# Redesigning a minibinder for a Rieske iron-sulfur subunit

The target is the Rieske iron-sulfur subunit of the cytochrome bc1 complex from Propionibacteriaceae: MPYDRRTLLFTTSLAVAAVGLSSCRASGPTEPDPSAEALSMPLAEVPVGGGVILTDDPYVVTQPTAGEVKAFSNVCTHQHCPLSRVDGSEIICDCHGSRFSITDGSVTNGPARDPLPSYPARVEGDTVHVN

The starting design is a 64-residue minibinder: DLNYYYNLLENYLKKGKISKKRYEQYYKLMDYSAEMMIKQGYSKKDIYDWFDKVMKTVKQRFGQ

Predicted structure:
Amino acid sequence: MPYDRRTLLFTTSLAVAAVGLSSCRASGPTEPDPSAEALSMPLAEVPVGGGVILTDDPYVVTQPTAGEVKAFSNVCTHQHCPLSRVDGSEIICDCHGSRFSITDGSVTNGPARDPLPSYPARVEGDTVHVN
Amino acid sequence: DLNYYYNLLENYLKKGKISKKRYEQYYKLMDYSAEMMIKQGYSKKDIYDWFDKVMKTVKQRFGQ
């Protein structure tokens, strides 16, 4: 049942977060991954309340609220299709209809089950820095 | 007023400093972002400040 899977995913996410006092603090998305690309782009080219899928870099960059940026993999977690576009607050994969939140990359519509991998993103002046 | 900013962007198109495709991209970005910031409860000043950043970026990339 779609509701049961969504409820289970939220429950599982909360349980995983609760486990990690000693280990989860150490390495979250705040540290750059040395094997992933670094990126800079103008903040003003990311829609507020939306985002942009990059073609030359492996990222989707979102701005859920003004001045708050997020970055995710631009590859769908279902079958590794390229993500297609951002439509409102959702990131869309046209291959099988999976959708993901611009806020945290979580699945908002299946068949994908796993959230998009996230990367460190920050705003410095008028520039977004990813990874 | 927000029309001030749309007129600034249109002037870049009229002067040939940006393509029609790029004008439409910035126009849609500004229009959508303003709509979302209104829905999120941002003040008119916050929206103007964001539009200032957009036009600063346009000026830096295509100005002269």

The site centres on the target's stretch from Pro42 to Gly49, where acidic Glu45 sits among small or nonpolar residues such as Ala44, Pro47 and Val48. Target loops carrying Pro64, Ala66 and Asp126 lie nearby. The binder meets this surface with its second and third helices and the loop between them.

All structures and outcomes here are computed, not measured. Each step makes one or more swaps in the incumbent, the best design so far, and is compared with it.

## Step 1: Y32F

Binder Tyr32, in helix 2, lies against target Pro47 and Gly49 and hydrogen-bonds to the Gly49 backbone. With its hydroxyl removed, the design is predicted to bind about as well, and the incumbent stays.

The binder shifts, and Phe32 covers target Pro47, Gly49, Gly50 and Gly88. The wider packing may offset the lost hydrogen bond.

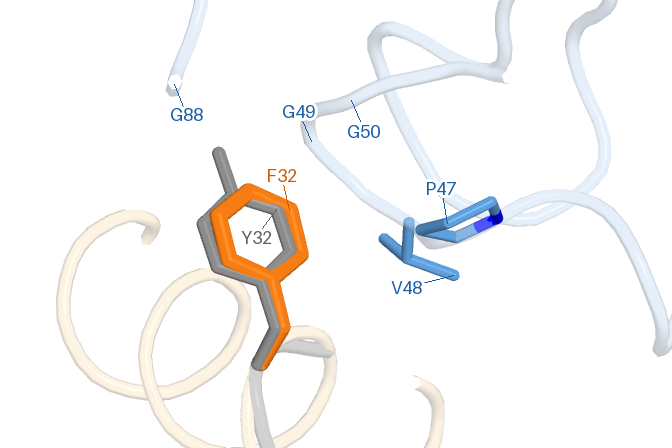
Y32F near target Pro47, Gly49 and Gly88, with the old side chain gray, the new one orange and target residues blue. In every panel, a dashed line is a polar contact in that particular model; the text counts only contacts that most of the models share.

## Step 2: S33N, M36E and R61H

In helix 2, Ser33 touches target Val48 and hydrogen-bonds to its backbone, while Met36 rests on target Gly49. Arg61, in helix 3, forms a salt bridge with target Glu45. The triple variant is expected to be a far weaker binder.

It docks differently: Asn33 meets target Gln79 and His80, Glu36 pairs with target Arg25, and His61 reaches target Leu83 and Ser84. New contacts can be misleading when they come at the price of the original site.

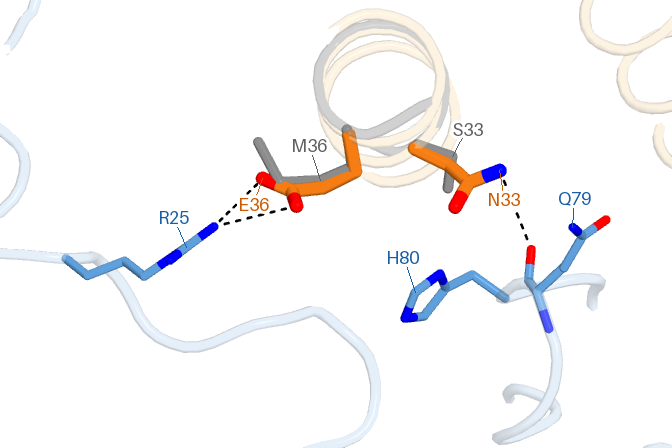
S33N and M36E with target Arg25, Gln79 and His80, the old binder overlaid on the new pose.

## Step 3: Y32F, Q40I and T57I

Y32F returns with swaps at Gln40, which hydrogen-bonds to the target's Pro64 backbone, and Thr57, which touches target Pro42. This combination is predicted to bind much worse.

No reliable docking emerges. Y32F was neutral alone, so suspicion falls on the isoleucines, whose side chains cannot hydrogen-bond, but neither is isolated.

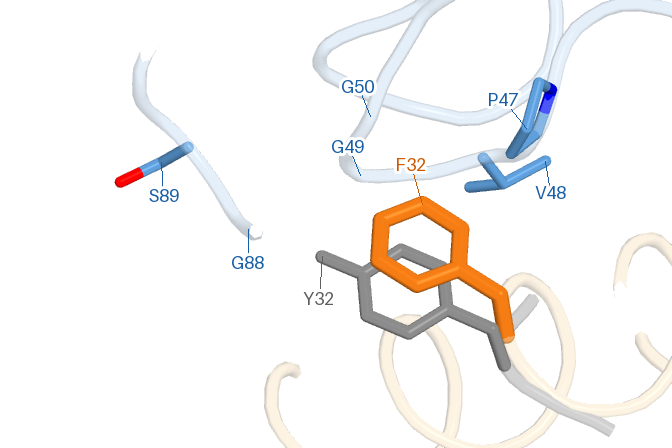
Y32F overlaid on the earlier pose, near target Pro47, Gly49 and Gly88.

## Step 4: S33N

This time only Ser33, the partner of target Val48, changes. The result is expected to be a far weaker binder.

The model cannot place it with confidence. Asparagine can hydrogen-bond too, but is probably too long for a spot so close to the target's backbone. This swap alone could account for step 2.

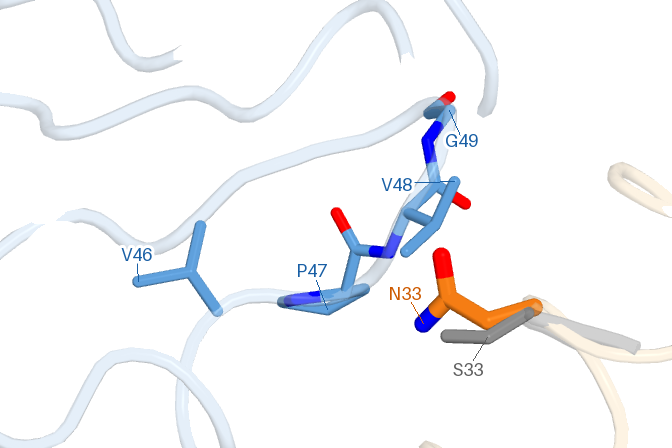
S33N overlaid on the earlier pose, beside target Pro47, Val48 and Gly49.

## Step 5: L29F

Leu29, a helical turn before Ser33, nestles against target Glu45 and Pro47. With phenylalanine there, the design is predicted to bind much worse.

Its placement becomes uncertain. Both side chains are hydrophobic, so shape is the likely issue: a rigid ring may not fit where branched leucine does.

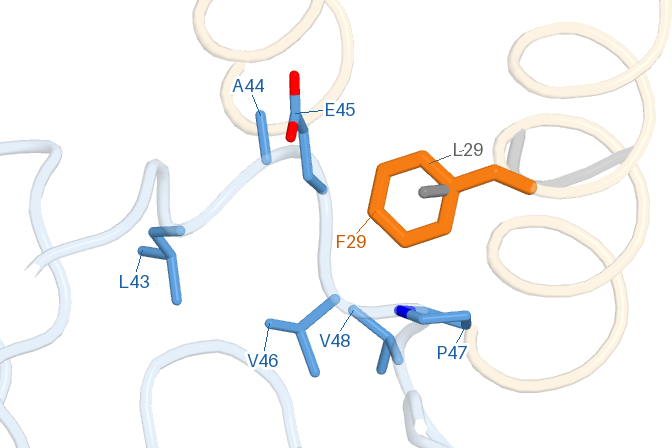
L29F overlaid on the earlier pose, along target Leu43 to Val48.

## Step 6: L29Y, S33V and Q40E

These swaps alter the helix 2 residues facing target Glu45 and Pro47 (Leu29), Val48 (Ser33) and Pro64 (Gln40). Together they give what is expected to be a much weaker binder.

There is no dependable structure to inspect. Tyrosine brings another ring to position 29, valine lacks serine's hydroxyl, and glutamate cannot donate a hydrogen bond as glutamine does. Any of these could contribute.

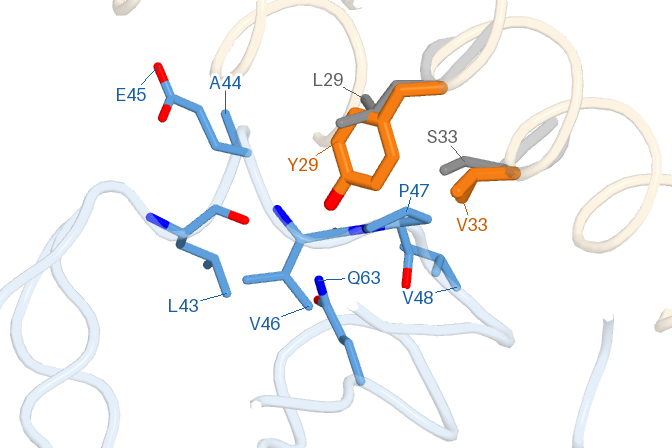
L29Y and S33V overlaid on the earlier pose, near target Glu45, Pro47 and Val48.

## Step 7: K53F

Lys53, in helix 3, makes a salt bridge with target Asp126. The phenylalanine variant is predicted to bind better and becomes the incumbent.

Phe53 packs against target Leu43, Ala44 and Asp126. Binder Lys56 also gives up its bridge to Asp126, but Arg22 gains one to target Glu45, Thr57 moves to target Ala44, and Arg61 settles on target Pro42. Covering a nonpolar patch is probably worth more here than exposed charge pairs, which compete with water.

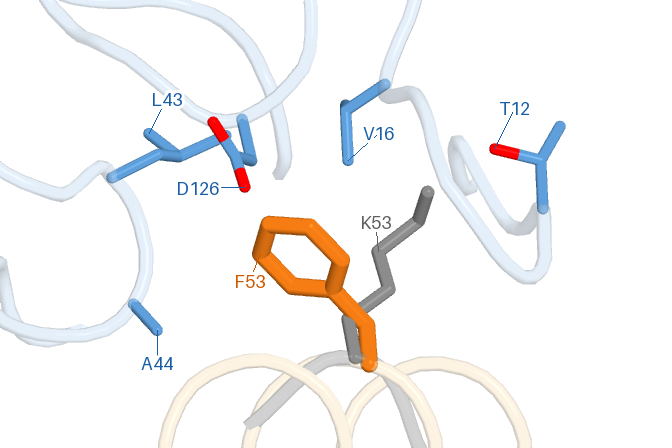
K53F with target Leu43, Ala44 and Asp126, the old binder overlaid on the new pose.

## Step 8: Q25Y, L29M and S33M

Along helix 2, Gln25 grazes target Glu45, Leu29 now spans target Ala44 to Pro47, and Ser33 still holds target Val48. Swapping all three yields a design expected to be a far weaker binder.

No trustworthy arrangement is found. Methionine at position 33 would fit the idea that this spot has little room, though the other swaps may share the blame.

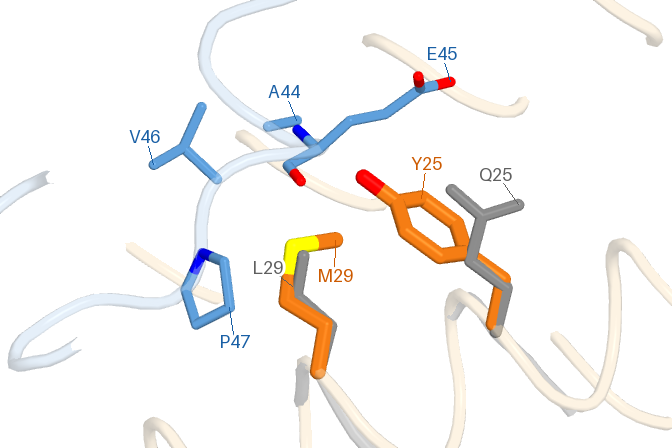
L29M and Q25Y overlaid on the earlier pose, beside target Ala44 to Pro47.

## Step 9: Y42D

Binder Tyr42, in the loop between helices 2 and 3, touches target Ala66 and hydrogen-bonds to its backbone. With aspartate instead, the design is predicted to bind better, and it takes over as incumbent.

Asp42 has no lasting contact with the target. Elsewhere, Trp50 gains target Ala44, while Arg61 bridges to target Asp126 and hydrogen-bonds to Thr127. Tyr32 leaves target Gly49, and Leu29 leaves Val46. The benefit seems indirect, perhaps because losing the bulky ring lets helix 3 seat better.

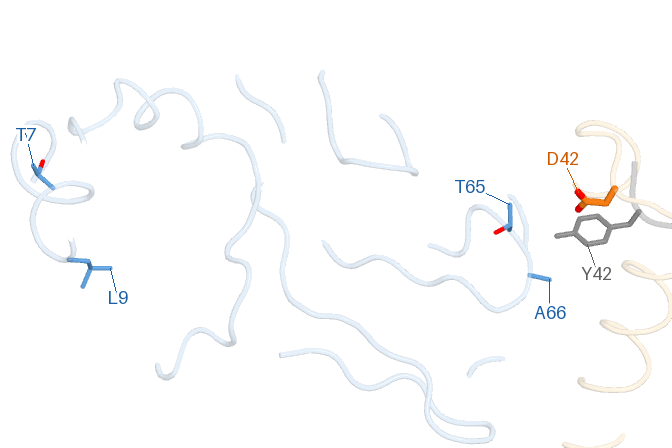
Y42D with target Thr65 and Ala66.

## Step 10: R61K

Arg61 now engages target Pro42, Asp126 and Thr127. Lysine keeps the charge, yet the variant is expected to be a weaker binder.

Lys61 only brushes target Pro42 and Glu45, and binder Val54 loses target Ala44. Arginine's broad guanidinium group can probably serve neighbouring partners in a way that lysine's amine cannot.

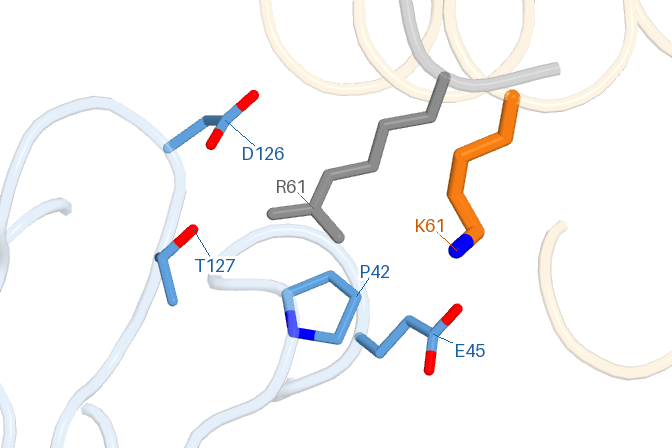
R61K with target Pro42, Glu45, Asp126 and Thr127.

## Step 11: S33N, M36Q and R61H

Here the swaps replace Ser33 at target Val48, Met36 at target Gly49 and Gly88, and Arg61 at target Pro42, Asp126 and Thr127. The design is predicted to bind far worse.

The complex has no well-defined arrangement. Since S33N was so costly alone, this says little about the other swaps.

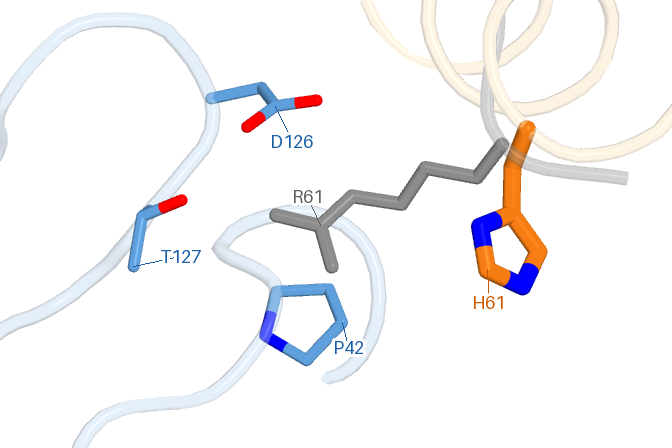
R61H overlaid on the earlier pose, near target Pro42, Asp126 and Thr127.

## Step 12: F53K

Phe53, lying on target Leu43, Ala44 and Asp126, reverts to lysine while Asp42 stays. The reversion is expected to be a much weaker binder.

Lys53 and Lys56 bridge to target Asp126 again, but the contacts of Arg22 with target Glu45, Thr57 with Ala44 and Arg61 with Pro42 disappear. This mirrors step 7 and suggests that the ring helps position its neighbours.

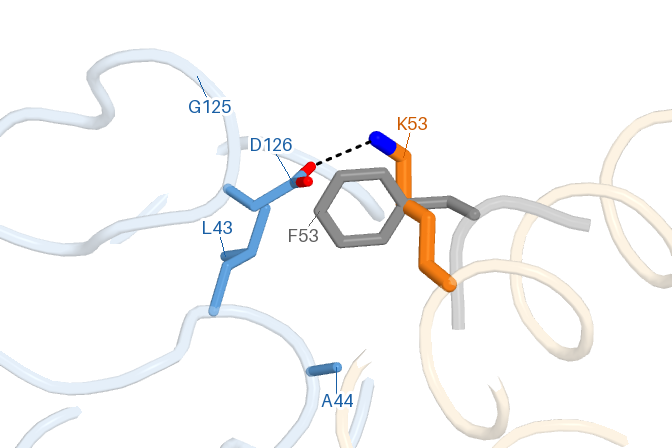
F53K with target Leu43, Ala44 and Asp126.

## Step 13: M37L, Q40M and F62Q

Met37 sits against target Val48, Gln40 bonds to the target's Pro64 backbone, and Phe62, near the end of helix 3, has no consistent partner on the target. After these swaps the design is predicted to bind much worse.

Leu37 keeps Val48, Met40 makes only glancing contacts, and Gln62 remains unengaged. Arg61 also loses its bond to target Thr127. The missing Pro64 hydrogen bond is a plausible cause, though it is not tested alone.

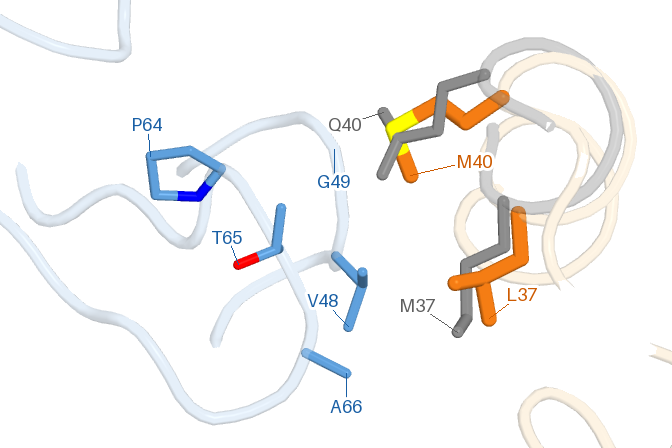
Q40M and M37L with target Val48, Gly49 and Pro64.

## Step 14: R22A

Arg22, in helix 2, forms a salt bridge with target Glu45. Trimming it to alanine gives what is expected to be a weaker binder.

Ala22 does not reach the target. Arg61 switches to Glu45, abandoning target Pro42 and Asp126. By satisfying Glu45, Arg22 may leave Arg61 free to work elsewhere.

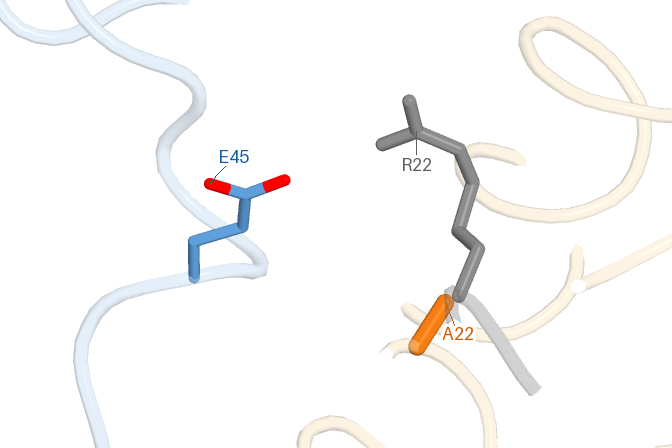
R22A beside target Glu45.

## Step 15: Y26F, S33N and R61Q

Tyr26, in helix 2, touches and hydrogen-bonds to target Glu45. It changes along with Ser33, at target Val48, and Arg61, at target Pro42, Asp126 and Thr127. This variant is predicted to bind far worse.

The model finds no convincing placement. With S33N present and Arg61 gone, Y26F cannot be judged.

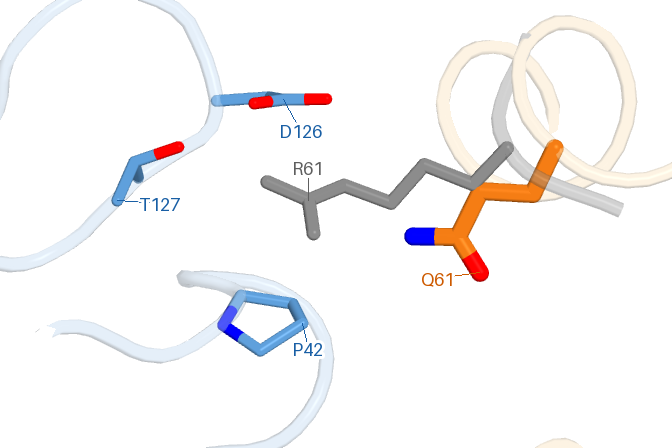
R61Q overlaid on the earlier pose, near target Pro42, Asp126 and Thr127.

## Step 16: N11K, Y26F and Y32L

Asn11, in helix 1, makes no regular target contact. Tyr26 bonds to target Glu45, and Tyr32 now touches target Pro47 and bonds to the Gly88 backbone. The variant is expected to be a stronger binder and becomes the incumbent.

Lys11 stays off the target, Phe26 packs against target Ala44 and Glu45, and Leu32 just skims target Pro47 and Val48. Binder Gln25 now hydrogen-bonds to Glu45, perhaps standing in for the Tyr26 hydroxyl. Neither tyrosine's hydrogen bond appears essential, but no single swap can be credited.

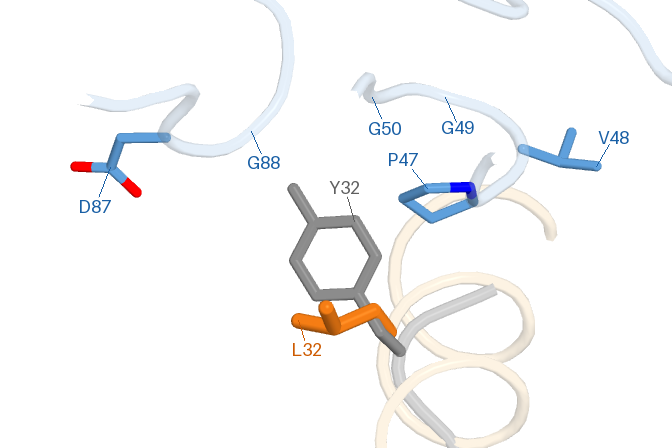
Y32L with target Pro47, Val48, Gly49 and Gly88.

## Step 17: F53L

Phe53, still covering target Leu43, Ala44 and Asp126, is exchanged for a smaller hydrophobic residue. The design is predicted to bind much worse.

Leu53 keeps Leu43 and Asp126 but misses Ala44. The binder shifts, pulling Arg22 and Gln25 off target Glu45 and Phe26 off Ala44. As neither leucine nor lysine matches phenylalanine, the ring's breadth probably matters along with its nonpolar character.

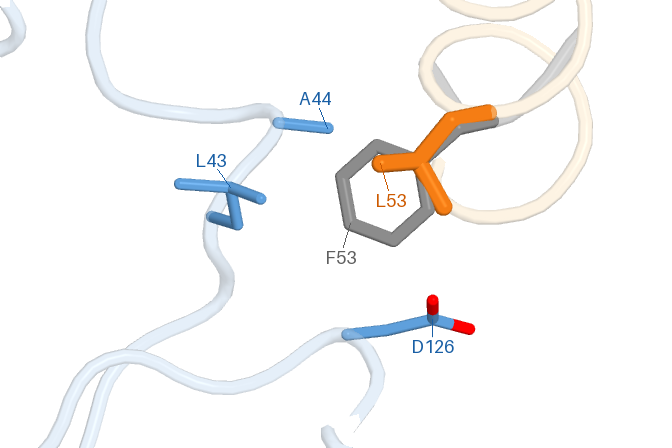
F53L with target Leu43, Ala44 and Asp126, the old binder overlaid on the new pose.

## Step 18: F26S

Phe26 rests on target Ala44 and Glu45. With serine in its place, the design is expected to be a weaker binder.

Ser26 falls short of the target and the binder moves. Arg22 and Gln25 lose target Glu45, and Arg61 loses its bridge to target Asp126. A ring here, whether tyrosine or phenylalanine, seems to brace the surrounding polar contacts.

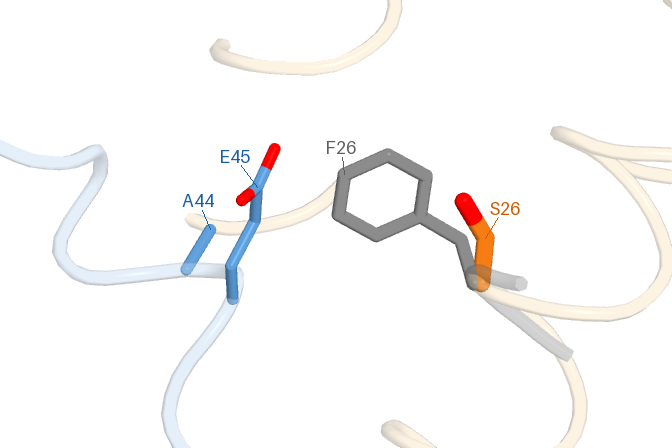
F26S beside target Ala44 and Glu45.

## Step 19: L32Q, M36Q and W50A

Leu32 lightly touches target Pro47 and Val48, Met36 covers target Gly49 and Gly88, and Trp50, in helix 3, spans target Leu43, Ala44, Val48 and Gln63. Replacing all three is predicted to make the design bind far worse.

It no longer docks reliably. Much nonpolar surface is removed, especially at Trp50, but the separate effects are unknown.

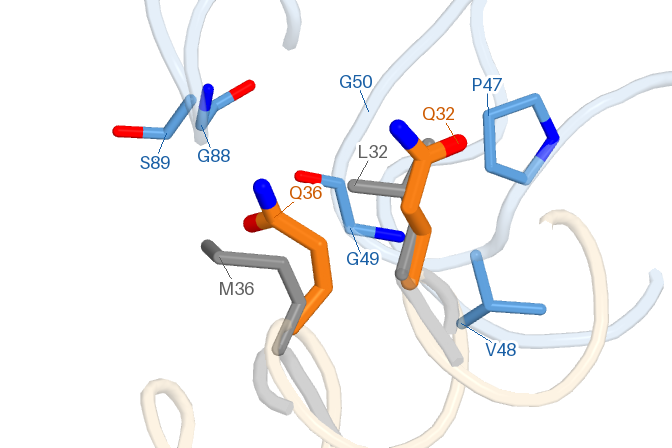
M36Q and L32Q overlaid on the earlier pose, near target Pro47, Gly49 and Gly88.

## The resulting design

The best design is the incumbent from step 16: DLNYYYNLLEKYLKKGKISKKRYEQFYKLMDLSAEMMIKQGDSKKDIYDWFDFVMKTVKQRFGQ

It carries N11K, Y26F, Y32L, Y42D and K53F. It is expected to be a far stronger binder than the starting design, and its interface is modelled with confidence.

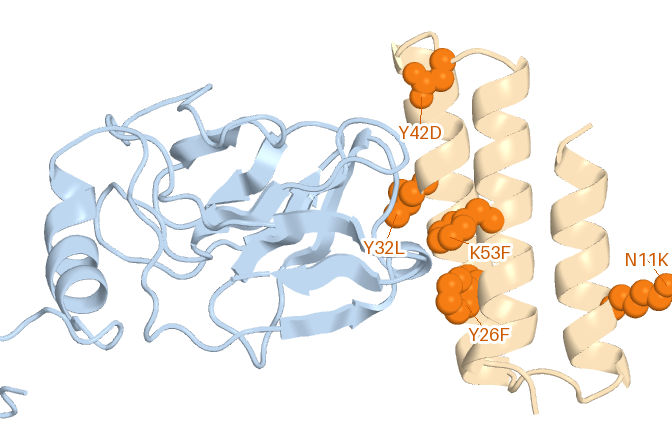
The final complex, with the target pale blue, the binder pale orange and the changed side chains as orange spheres.

## What this target wants

The predictions favor aromatic cover over the target's Leu43 and Ala44. Binder Phe53 has the clearest support, with Phe26 packing on Ala44 and Glu45. Trp50 also spans this patch, and Met36 and Met37 continue the nonpolar surface at target Gly49 and Val48, though none of these three is tested alone.

Along the target's Glu45 to Val48, the predictions favor a close fit, with leucine at binder position 29 and small, hydrogen-bonding serine at 33. Around the edges they favor Arg22 paired with target Glu45, and Arg61 reaching target Pro42, Asp126 and Thr127. Gln40's bond to the target's Pro64 backbone also looks worth keeping, on less direct evidence. Binder position 32 is more forgiving, and loop position 42 does better as aspartate than as tyrosine.

The predictions argue against enlarging Ser33, putting a ring at 29, shrinking Phe26, or removing either arginine. Even conservative swaps such as F53L and R61K are predicted to cost affinity, so shape seems to count here as well as charge and hydrophobicity.